Designing a minibinder against adenylate kinase

This site on adenylate kinase posed a mixed chemical problem. Arginines and lysines lay close to acidic side chains and nonpolar patches, so a binder had to cover greasy surface while accommodating charges of both signs. All structures and effects on binding described here came from a structure prediction model, and none from a laboratory experiment.

Target sequence: MKIIMIGAPGAGKGTYAQYLRDKYCIPHISTGDIFREEVRKGTQLGLIAKQYMDRGELVPDDIVIEIVKKRLQEKDVEKGFILDGFPRTLNQAKALEEVIPVDAVIHVVVSEEVAVRRLSGRVICPVCGRVYNIYYEPKPKNDEVCDYDGSKLVRRQDDEPEIVRNRYRVFYQTFTPIIEYYKERRKLIEINGEGGISFVMPLLEKLLRENGILKLSPCRENL

Starting binder sequence: QFTEEEREFFEKLAEILAKELKELKKENGEISEDVKKFYFSDYEDDNPNGFYFTFYAKELFDKL

Modelled complex:
């Protein structure tokens, strides 16, 4: 099962990707993590990418594509993978299809208002890093304090509603051509992400099985 | 396509995040890797080159 997860900020796609990773023992691959690892290891591609960034330049698509291609050739992806944060351009989407065609692209759809409420409700413990939500799960026992250490919870300034609305709009400006590309190729599966994990995951698993994409059994028999 | 206006928006976000995390360090002492990860990598998927902006934010944080 080779899938891409996409969704606007606040859609919850990372949570759903981790659920599939844990249940079916396939890697959840984040492009940001790939980049940081290549730079950390001092690989040729990682050093080239770092040189662009050190000069205040965006990393070219062909460098991004090569780093992702390298990662997807590793042994741990043999049963499949969940790719997150790539493709981010139409050129990247086309390049991926030439090398490792995916089975489906999962677009997790939420309204702008749900995205704003989810992100504006996020709070983090600045000491231990635990993340809560004051409107949704996981809620802190007390809205103002970490359940673990009692530290005052903080909200990121960029989770303010107006900033979140702009992030949401930029997402659709960027990803609409990619969504259309995969829809034309009959690889797009859209799901309603507003019901939360208990609603979304049974529906997503059913859709993936009905489309012949999910053929794996749970890697833990009791799940 | 990714516009100059969108680039400026994400550069401004990176600056806000770096400054905010520096203030949290002043108030709470050492910042855990989980908190740094929350601040520097969460929005990477919002734009075509998000890891550039989170790299920029981290570099700015280290300088402040």
């Amino acid at each position: 099962m080779k899938i891409i997860m996409i969704g606007a900020p606040g859609a919850g796609k990372g949570t759903y990707a981790q659920y599939l990773r844990d249940k079916y023992c396939i890697p959840h691959i984040s492009t940001g993590d790939i980049f940081r690892e290549e730079v950390r290891k001092g690989t040729q591609l990682g050093l080239i990418a770092k040189q662009y960034m050190d000069r205040g330049e965006l990393v070219p698509d062909d460098i991004v594509i090569e780093i992702v291609k390298k990662r997807l050739q590793e042994k741990d992806v043999e049963k499949g993978f969940i790719l997150d944060g790539f493709p981010r351009t139409l050129n990247q989407a086309k390049a991926l299809e030439e090398v490792i065609p995916v089975d489906a692209v999962i677009h997790v759809v939420v309204s702008e208002e749900v995205a704003v409420r989810r992100l504006s409700g996020r709070v983090i413990c600045p000491v231990c890093g635990r993340v809560y939500n004051i409107y949704y799960e996981p809620k802190p026992k007390n809205d103002e304090v970490c359940d673990y250490d009692g530290s005052k919870l903080v909200r990121r300034q960029d989770d303010e509603p107006e900033i979140v609305r702009n992030r949401y709009r930029v997402f659709y400006q960027t990803f609409t051509p990619i969504i259309e590309y995969y829809k034309e190729r009959r690889k797009l599966i859209e799901i309603n992400g507003e019901g939360g994990i208990s609603f979304v995951m049974p529906l997503l698993e059913k859709l993936l099985r009905e489309n012949g994409i999910l053929k794996l059994s749970p890697c833990r028999e009791n799940l | 396509q990714f516009t100059e206006e969108e680039r400026e928006f994400f550069e401004k976000l990176a600056e806000i995040l770096a400054k905010e995390l520096k203030e949290l360090k002043k108030e709470n002492g050492e910042i855990s890797e989980d908190v740094k990860k929350f601040y520097f990598s969460d929005y990477e998927d919002d734009n075509p080159n998000g890891f550039y902006f989170t790299f920029y934010a981290k570099e700015l944080f280290d300088k402040l």

The binder had 64 residues in three helices. Each step applied mutations to the working design, the best sequence up to that point.

Step 1. L24Y+S32Q+F38V+D45N gave a large predicted loss and was discarded. The variant could not be placed reliably, leaving only the old contacts as clues. Binder Phe38 had nestled among target Arg122, Ile124, Val131 and Arg156, while binder Asp45 had formed salt bridges with target Lys13 and Arg88. Valine would fill less of the aromatic ring's space and asparagine would remove the charge, but the damage could not be assigned to any single mutation.

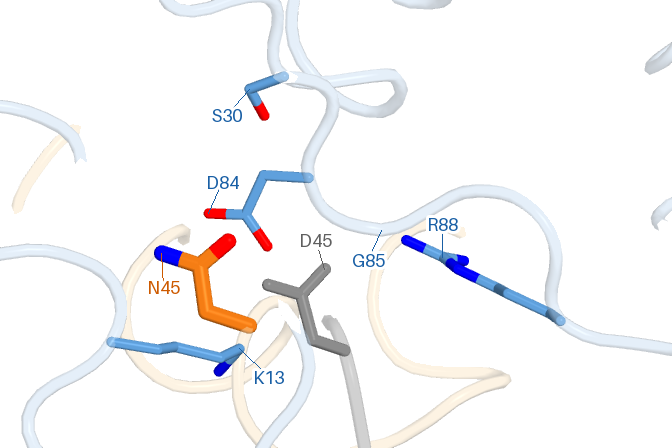
D45N near target Lys13, Asp84 and Arg88, with the old side chain gray, the new one orange and target residues blue. Throughout, dashed lines are the polar contacts of just the one model drawn; the text counts only contacts that most of the models share.

Step 2. E20Q+D45K produced a predicted gain and became the working design. Binder Gln20 kept the glutamate's hydrogen bond to the backbone of target Gln157 and also bonded to that of Arg155. Binder Lys45 gave up the aspartate's salt bridges and only grazed target Lys13, but the swap removed a negative charge from beside target Asp84. Either the added hydrogen bond or the relief of repulsion may have helped.

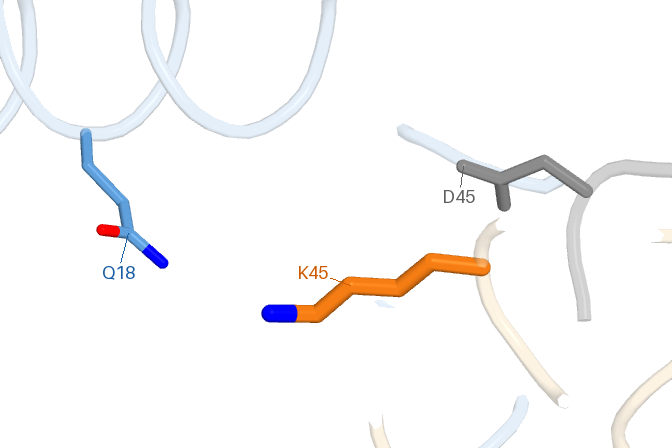
D45K with target Gln18, the old binder overlaid on the new pose.

Step 3. F2Q+Y39L led to a large predicted loss, with no dependable binding arrangement, and was dropped. Binder Phe2 had rested against target Leu58, and binder Tyr39 against target Arg156. Glutamine is a polar partner for a leucine, and leucine lacks the flat ring that can lie along an arginine, so either mutation could have been costly.

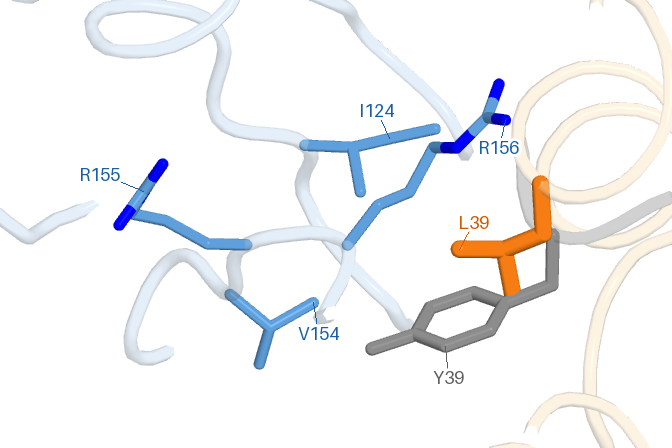
Y39L beside target Ile124, Val154 and Arg156.

Step 4. F2Y+E11D brought a predicted loss and was not kept. Binder Tyr2 still touched target Leu58, and position 11, in the first helix, had no lasting contact with either acid in place. The contacts did not explain the result, although a hydroxyl near nonpolar surface can be unfavorable, and aspartate supports a helix less well than glutamate.

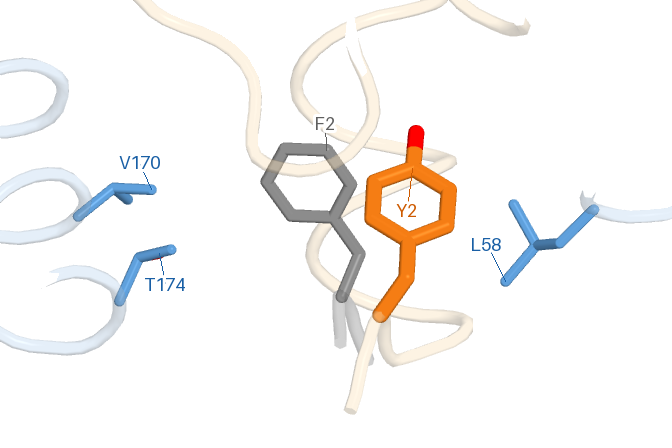
F2Y near target Leu58, Val170 and Thr174.

Step 5. Q1Y+F2V also resulted in a predicted loss, leaving the working design unchanged. Binder Tyr1 merely brushed target Thr89, much as glutamine had. Binder Val2 still met target Leu58, but the shorter, branched side chain may have covered it less well. New contacts elsewhere, with target Gly32 and Thr174, evidently did not compensate.

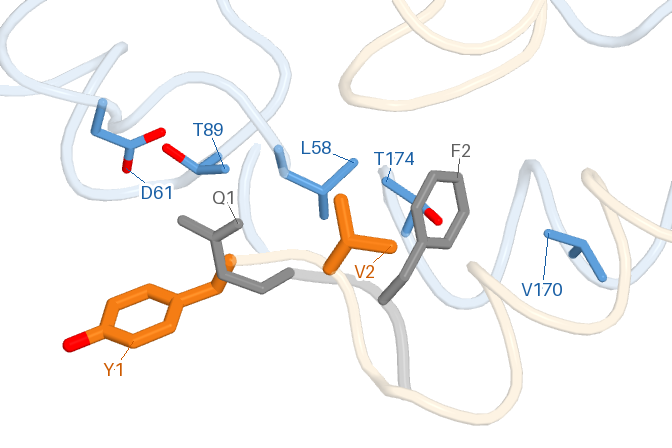
Q1Y+F2V with target Leu58, Asp61 and Thr89.

Step 6. E6V+F55D caused a large predicted loss and was set aside, its position on the target uncertain. Binder Glu6 had lain against target Val170, and binder Phe55, in the third helix, against target Val39 and Met53. Aspartate there would trade nonpolar cover for a negative charge near target Asp54, a plausible penalty that could not be separated from the effect of E6V.

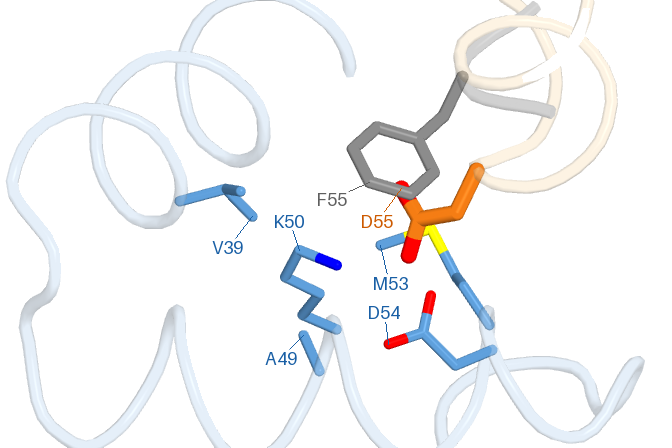
F55D near target Val39, Met53 and Asp54, the variant overlaid on the earlier pose.

Step 7. F2M+K58E yielded a predicted gain, and both mutations were carried forward. Binder Met2 retained the contact with target Leu58, perhaps fitting better because it was flexible as well as nonpolar. Binder position 58 had no persistent partner before or after, though an acid may have suited the site's many basic residues at a distance. Elsewhere, binder Gln20 and Pro48 settled against target Arg156 and Thr174, respectively.

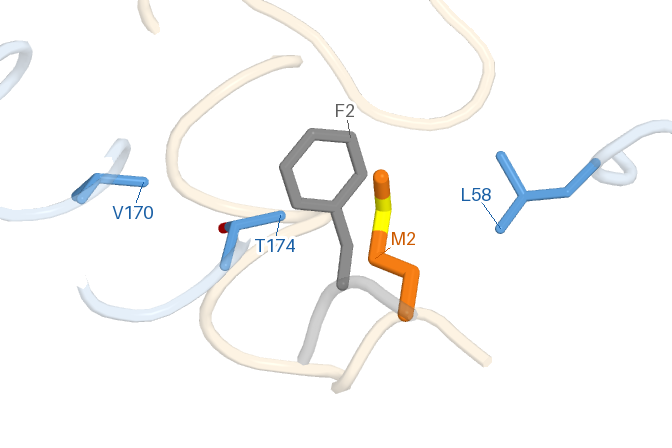
F2M near target Leu58, Val170 and Thr174.

Step 8. D46Y+F51L showed a large predicted loss and was rejected. Binder Asp46 had formed salt bridges with target Lys13 and Arg167. Tyrosine kept the contact with target Pro9 and reached Phe171, but could not replace that charge pairing. Binder Leu51 stayed against target Phe35 and Val64 and met Thr31, while losing Met53 and Val59. Both the missing charge and the smaller side chain may have contributed.

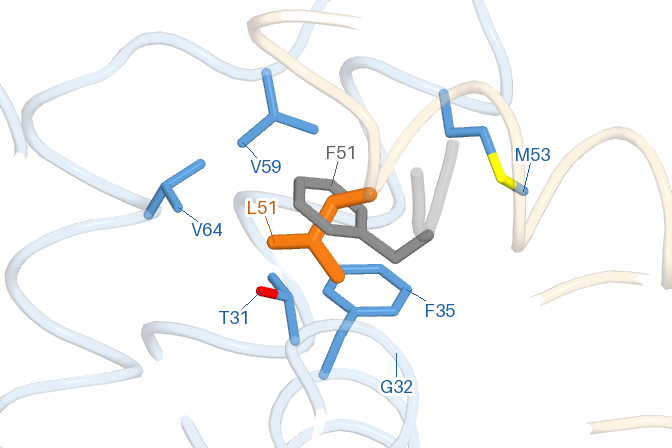
F51L among target Thr31, Phe35, Met53, Val59 and Val64.

Step 9. N28Y+E44A ended in a large predicted loss and was not adopted. No trustworthy placement emerged. Binder Asn28 had touched target Pro126 and Val127, while binder Glu44 had lain against target Gly32 and paired with Arg36. Alanine could not make that salt bridge, which offered a possible explanation, although this step did not separate the mutations.

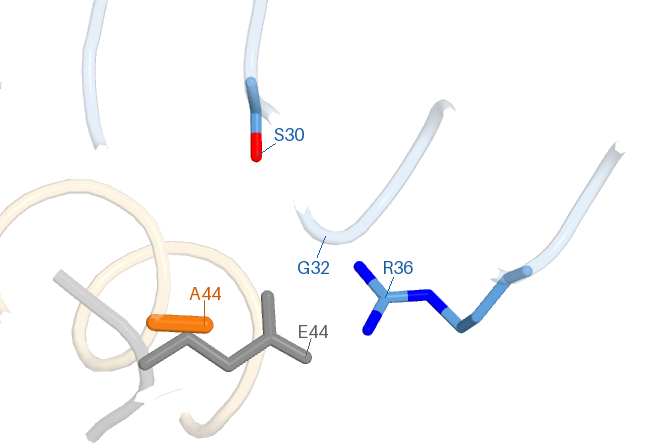
E44A near target Ser30, Gly32 and Arg36, the variant overlaid on the earlier pose.

Step 10. L13D+K45E+F53L+T54Y left predicted binding essentially unchanged, so the working design stood. Binder Asp13 lost the leucine's contact with target Arg167 and sat by the like-charged Asp158. Binder Glu45 exchanged a salt bridge with target Asp84 for one with Lys13, remaining near that aspartate. In the third helix, binder Leu53 let go of target Leu58, whereas binder Tyr54 leaned on target Arg36. Benefits and costs may have cancelled, and position 45 appeared able to hold either charge.

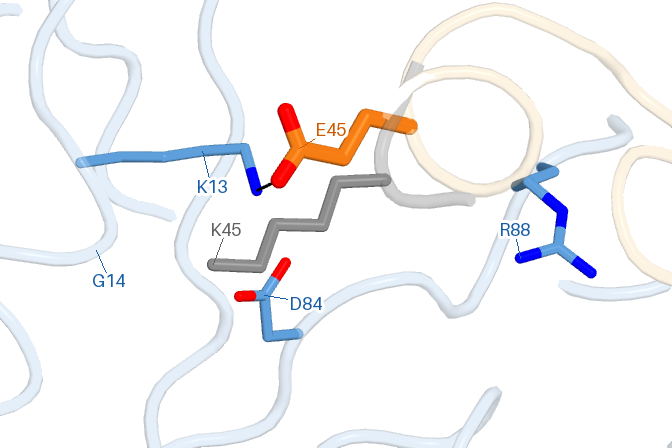
K45E among target Lys13, Asp84 and Arg88.

Step 11. V35L+F53I gave a large predicted loss and was abandoned without a reliable model of the complex. Binder Val35 had contacted target Pro126, and binder Phe53 target Leu58. Both replacements were still nonpolar, which pointed to shape as a possible cause. The ring at position 53 had been removed in step 10 without a net cost, so its absence alone seemed an incomplete explanation.

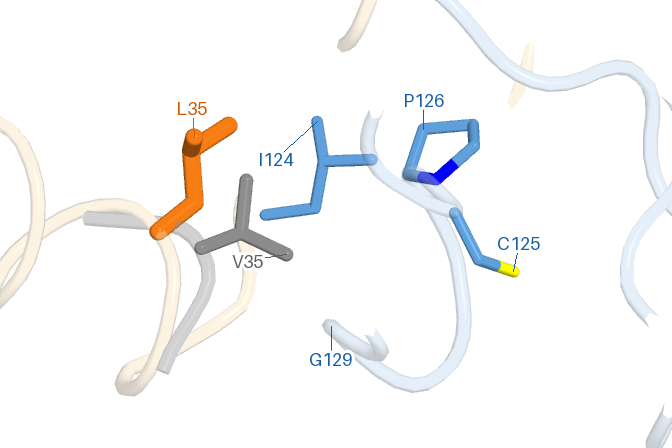
V35L beside target Ile124, Cys125 and Pro126, the variant overlaid on the earlier pose.

Step 12. F10Y+F51W+Y52F+F55W produced a predicted loss and was not retained. Binder Tyr10 and Trp55 kept their predecessors' partners, but Trp51 no longer touched target Met53, and binder Phe52 no longer reached target Glu57. The salt bridge from binder Asp46 to target Lys13 also disappeared. Even exchanges among aromatic residues apparently disturbed the fit.

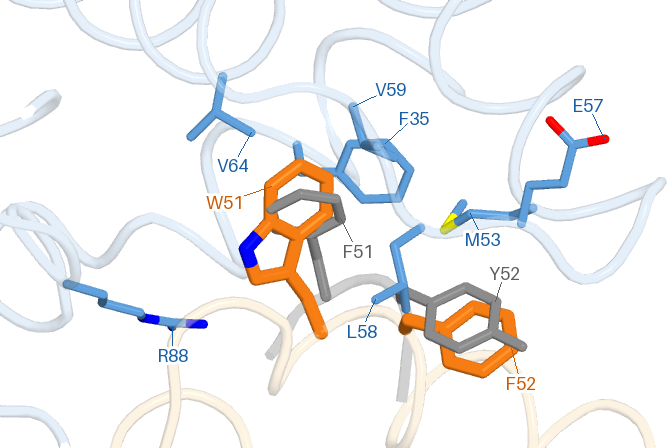
F51W+Y52F with target Phe35, Met53, Glu57 and Leu58.

Step 13. F9D+L13F+Q20I+F55I brought a large predicted loss and was discarded, having no convincing placement. Binder Phe9 had covered target Asn166, Arg167 and Val170, which a small aspartate would struggle to do, and L13F added bulk beside the same arginine. Isoleucine could reproduce neither the side-chain hydrogen bonds of binder Gln20 nor the flat face that Phe55 had presented to target Met53 and Asp54. Any of these might have mattered.

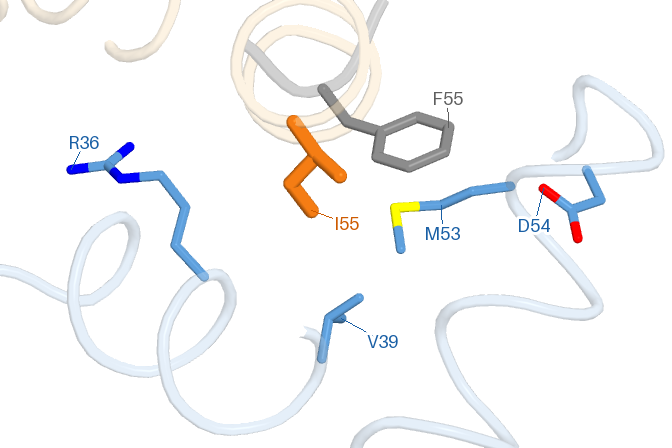
F55I near target Arg36, Val39, Met53 and Asp54.

Step 14. V35F+N49Y registered a large predicted loss, and the working design stayed. Binder Phe35 extended beyond target Pro126 to Ile124, Cys125 and Gly129, while binder Phe38 lost its backbone hydrogen bond to target Arg156. Binder Tyr49 still touched target Leu58 but lacked the asparagine's hydrogen bond to the Val59 backbone. The ring at position 35 may have displaced its neighbors despite touching more of the target.

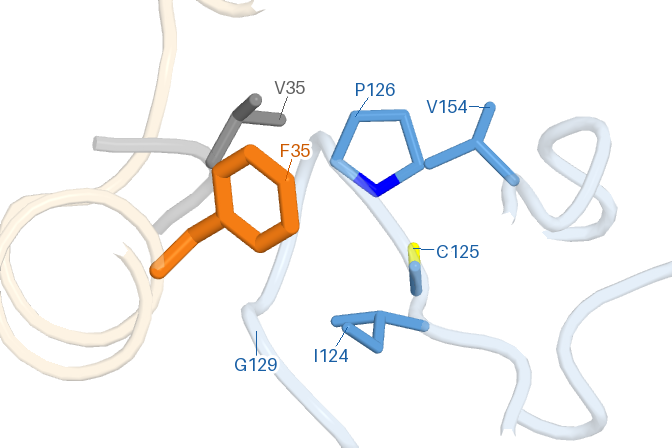
V35F beside target Ile124, Cys125, Pro126 and Gly129.

Step 15. N28Y+Y43W+N49Y+F55Y delivered a predicted gain and became the working design. Where binder Tyr43 had only skimmed the surface, Trp43 lay against target Arg156 and hydrogen-bonded to Asp158, a pairing suited to indole's broad face and NH donor. Binder Tyr55 stayed on target Met53 and added a hydrogen bond to Asp54. Binder Tyr28 and Tyr49 found no new partners, making the new donors the likelier, though unproven, contributors. Because N28Y and N49Y were tolerated here, suspicion for steps 9 and 14 shifted toward E44A and V35F.

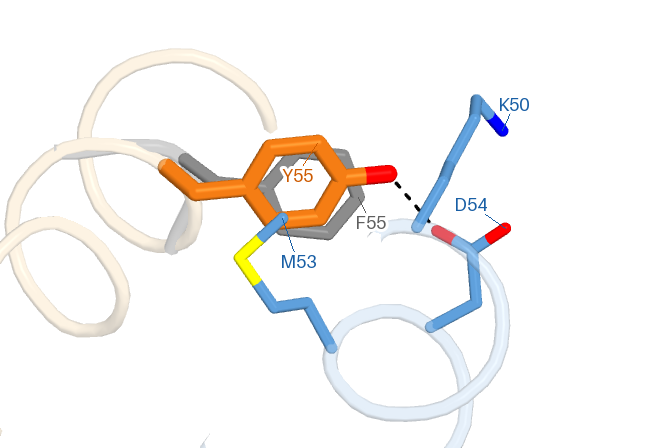
F55Y near target Lys50, Met53 and Asp54.

Step 16. E44A+D46T+N47S+F51L led to a predicted loss and was not kept. Binder Ala44 lost the salt bridge to target Arg88, and binder Thr46 those to target Lys13 and Arg167. Binder Ser47 preserved a backbone hydrogen bond to target Arg88. Binder Leu51 kept target Phe35 but exchanged Gly32, Arg36 and Met53 for Val64 and Arg88. Removing the acids probably hurt, despite new salt bridges elsewhere, though F51L may have shared the cost.

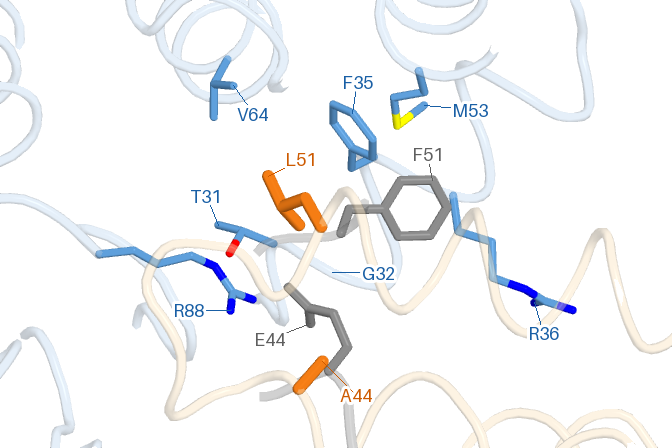
E44A+F51L with target Gly32, Phe35, Arg36 and Arg88.

The best design came from step 15 and represented a large predicted gain over the start, with a confidently modelled interface. It carried F2M+E20Q+N28Y+Y43W+D45K+N49Y+F55Y+K58E.

Final sequence: QMTEEEREFFEKLAEILAKQLKELKKEYGEISEDVKKFYFSDWEKDNPYGFYFTYYAEELFDKL

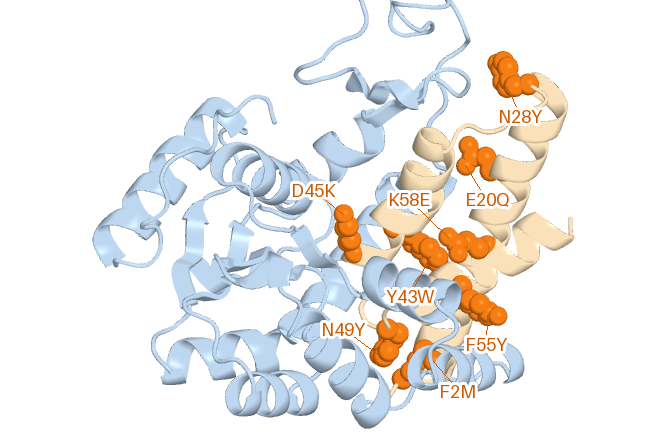
The whole final complex, with the target pale blue, the binder pale orange and side chains that differ from the start as orange spheres.

The predictions favored a second helix combining aromatic rings with well-placed acids. Binder Phe38, Tyr39 and Trp43 gathered around target Arg156, while binder Asp42, Glu44 and Asp46 paired with target Arg122 and Arg156, Arg88, and Lys13 and Arg167, respectively. Binder position 45, between opposite charges, accommodated lysine or an acid.

On the flanks, they favored nonpolar cover supported by hydrogen bonds: binder Met2 on target Leu58, binder Phe9 and Leu13 along target Ile163 and Arg167, and binder Gln20 against the target backbone. Binder Phe51, Tyr52 and Tyr55 surrounded target Met53, with the last also bonding to target Asp54.

Since mutations always came in groups, the warnings remained inferences. The predictions disfavored variants that removed the acids at binder positions 44 and 46, enlarged Val35, replaced Phe51, or gave up the aromatic rings at positions 38, 39 and 55.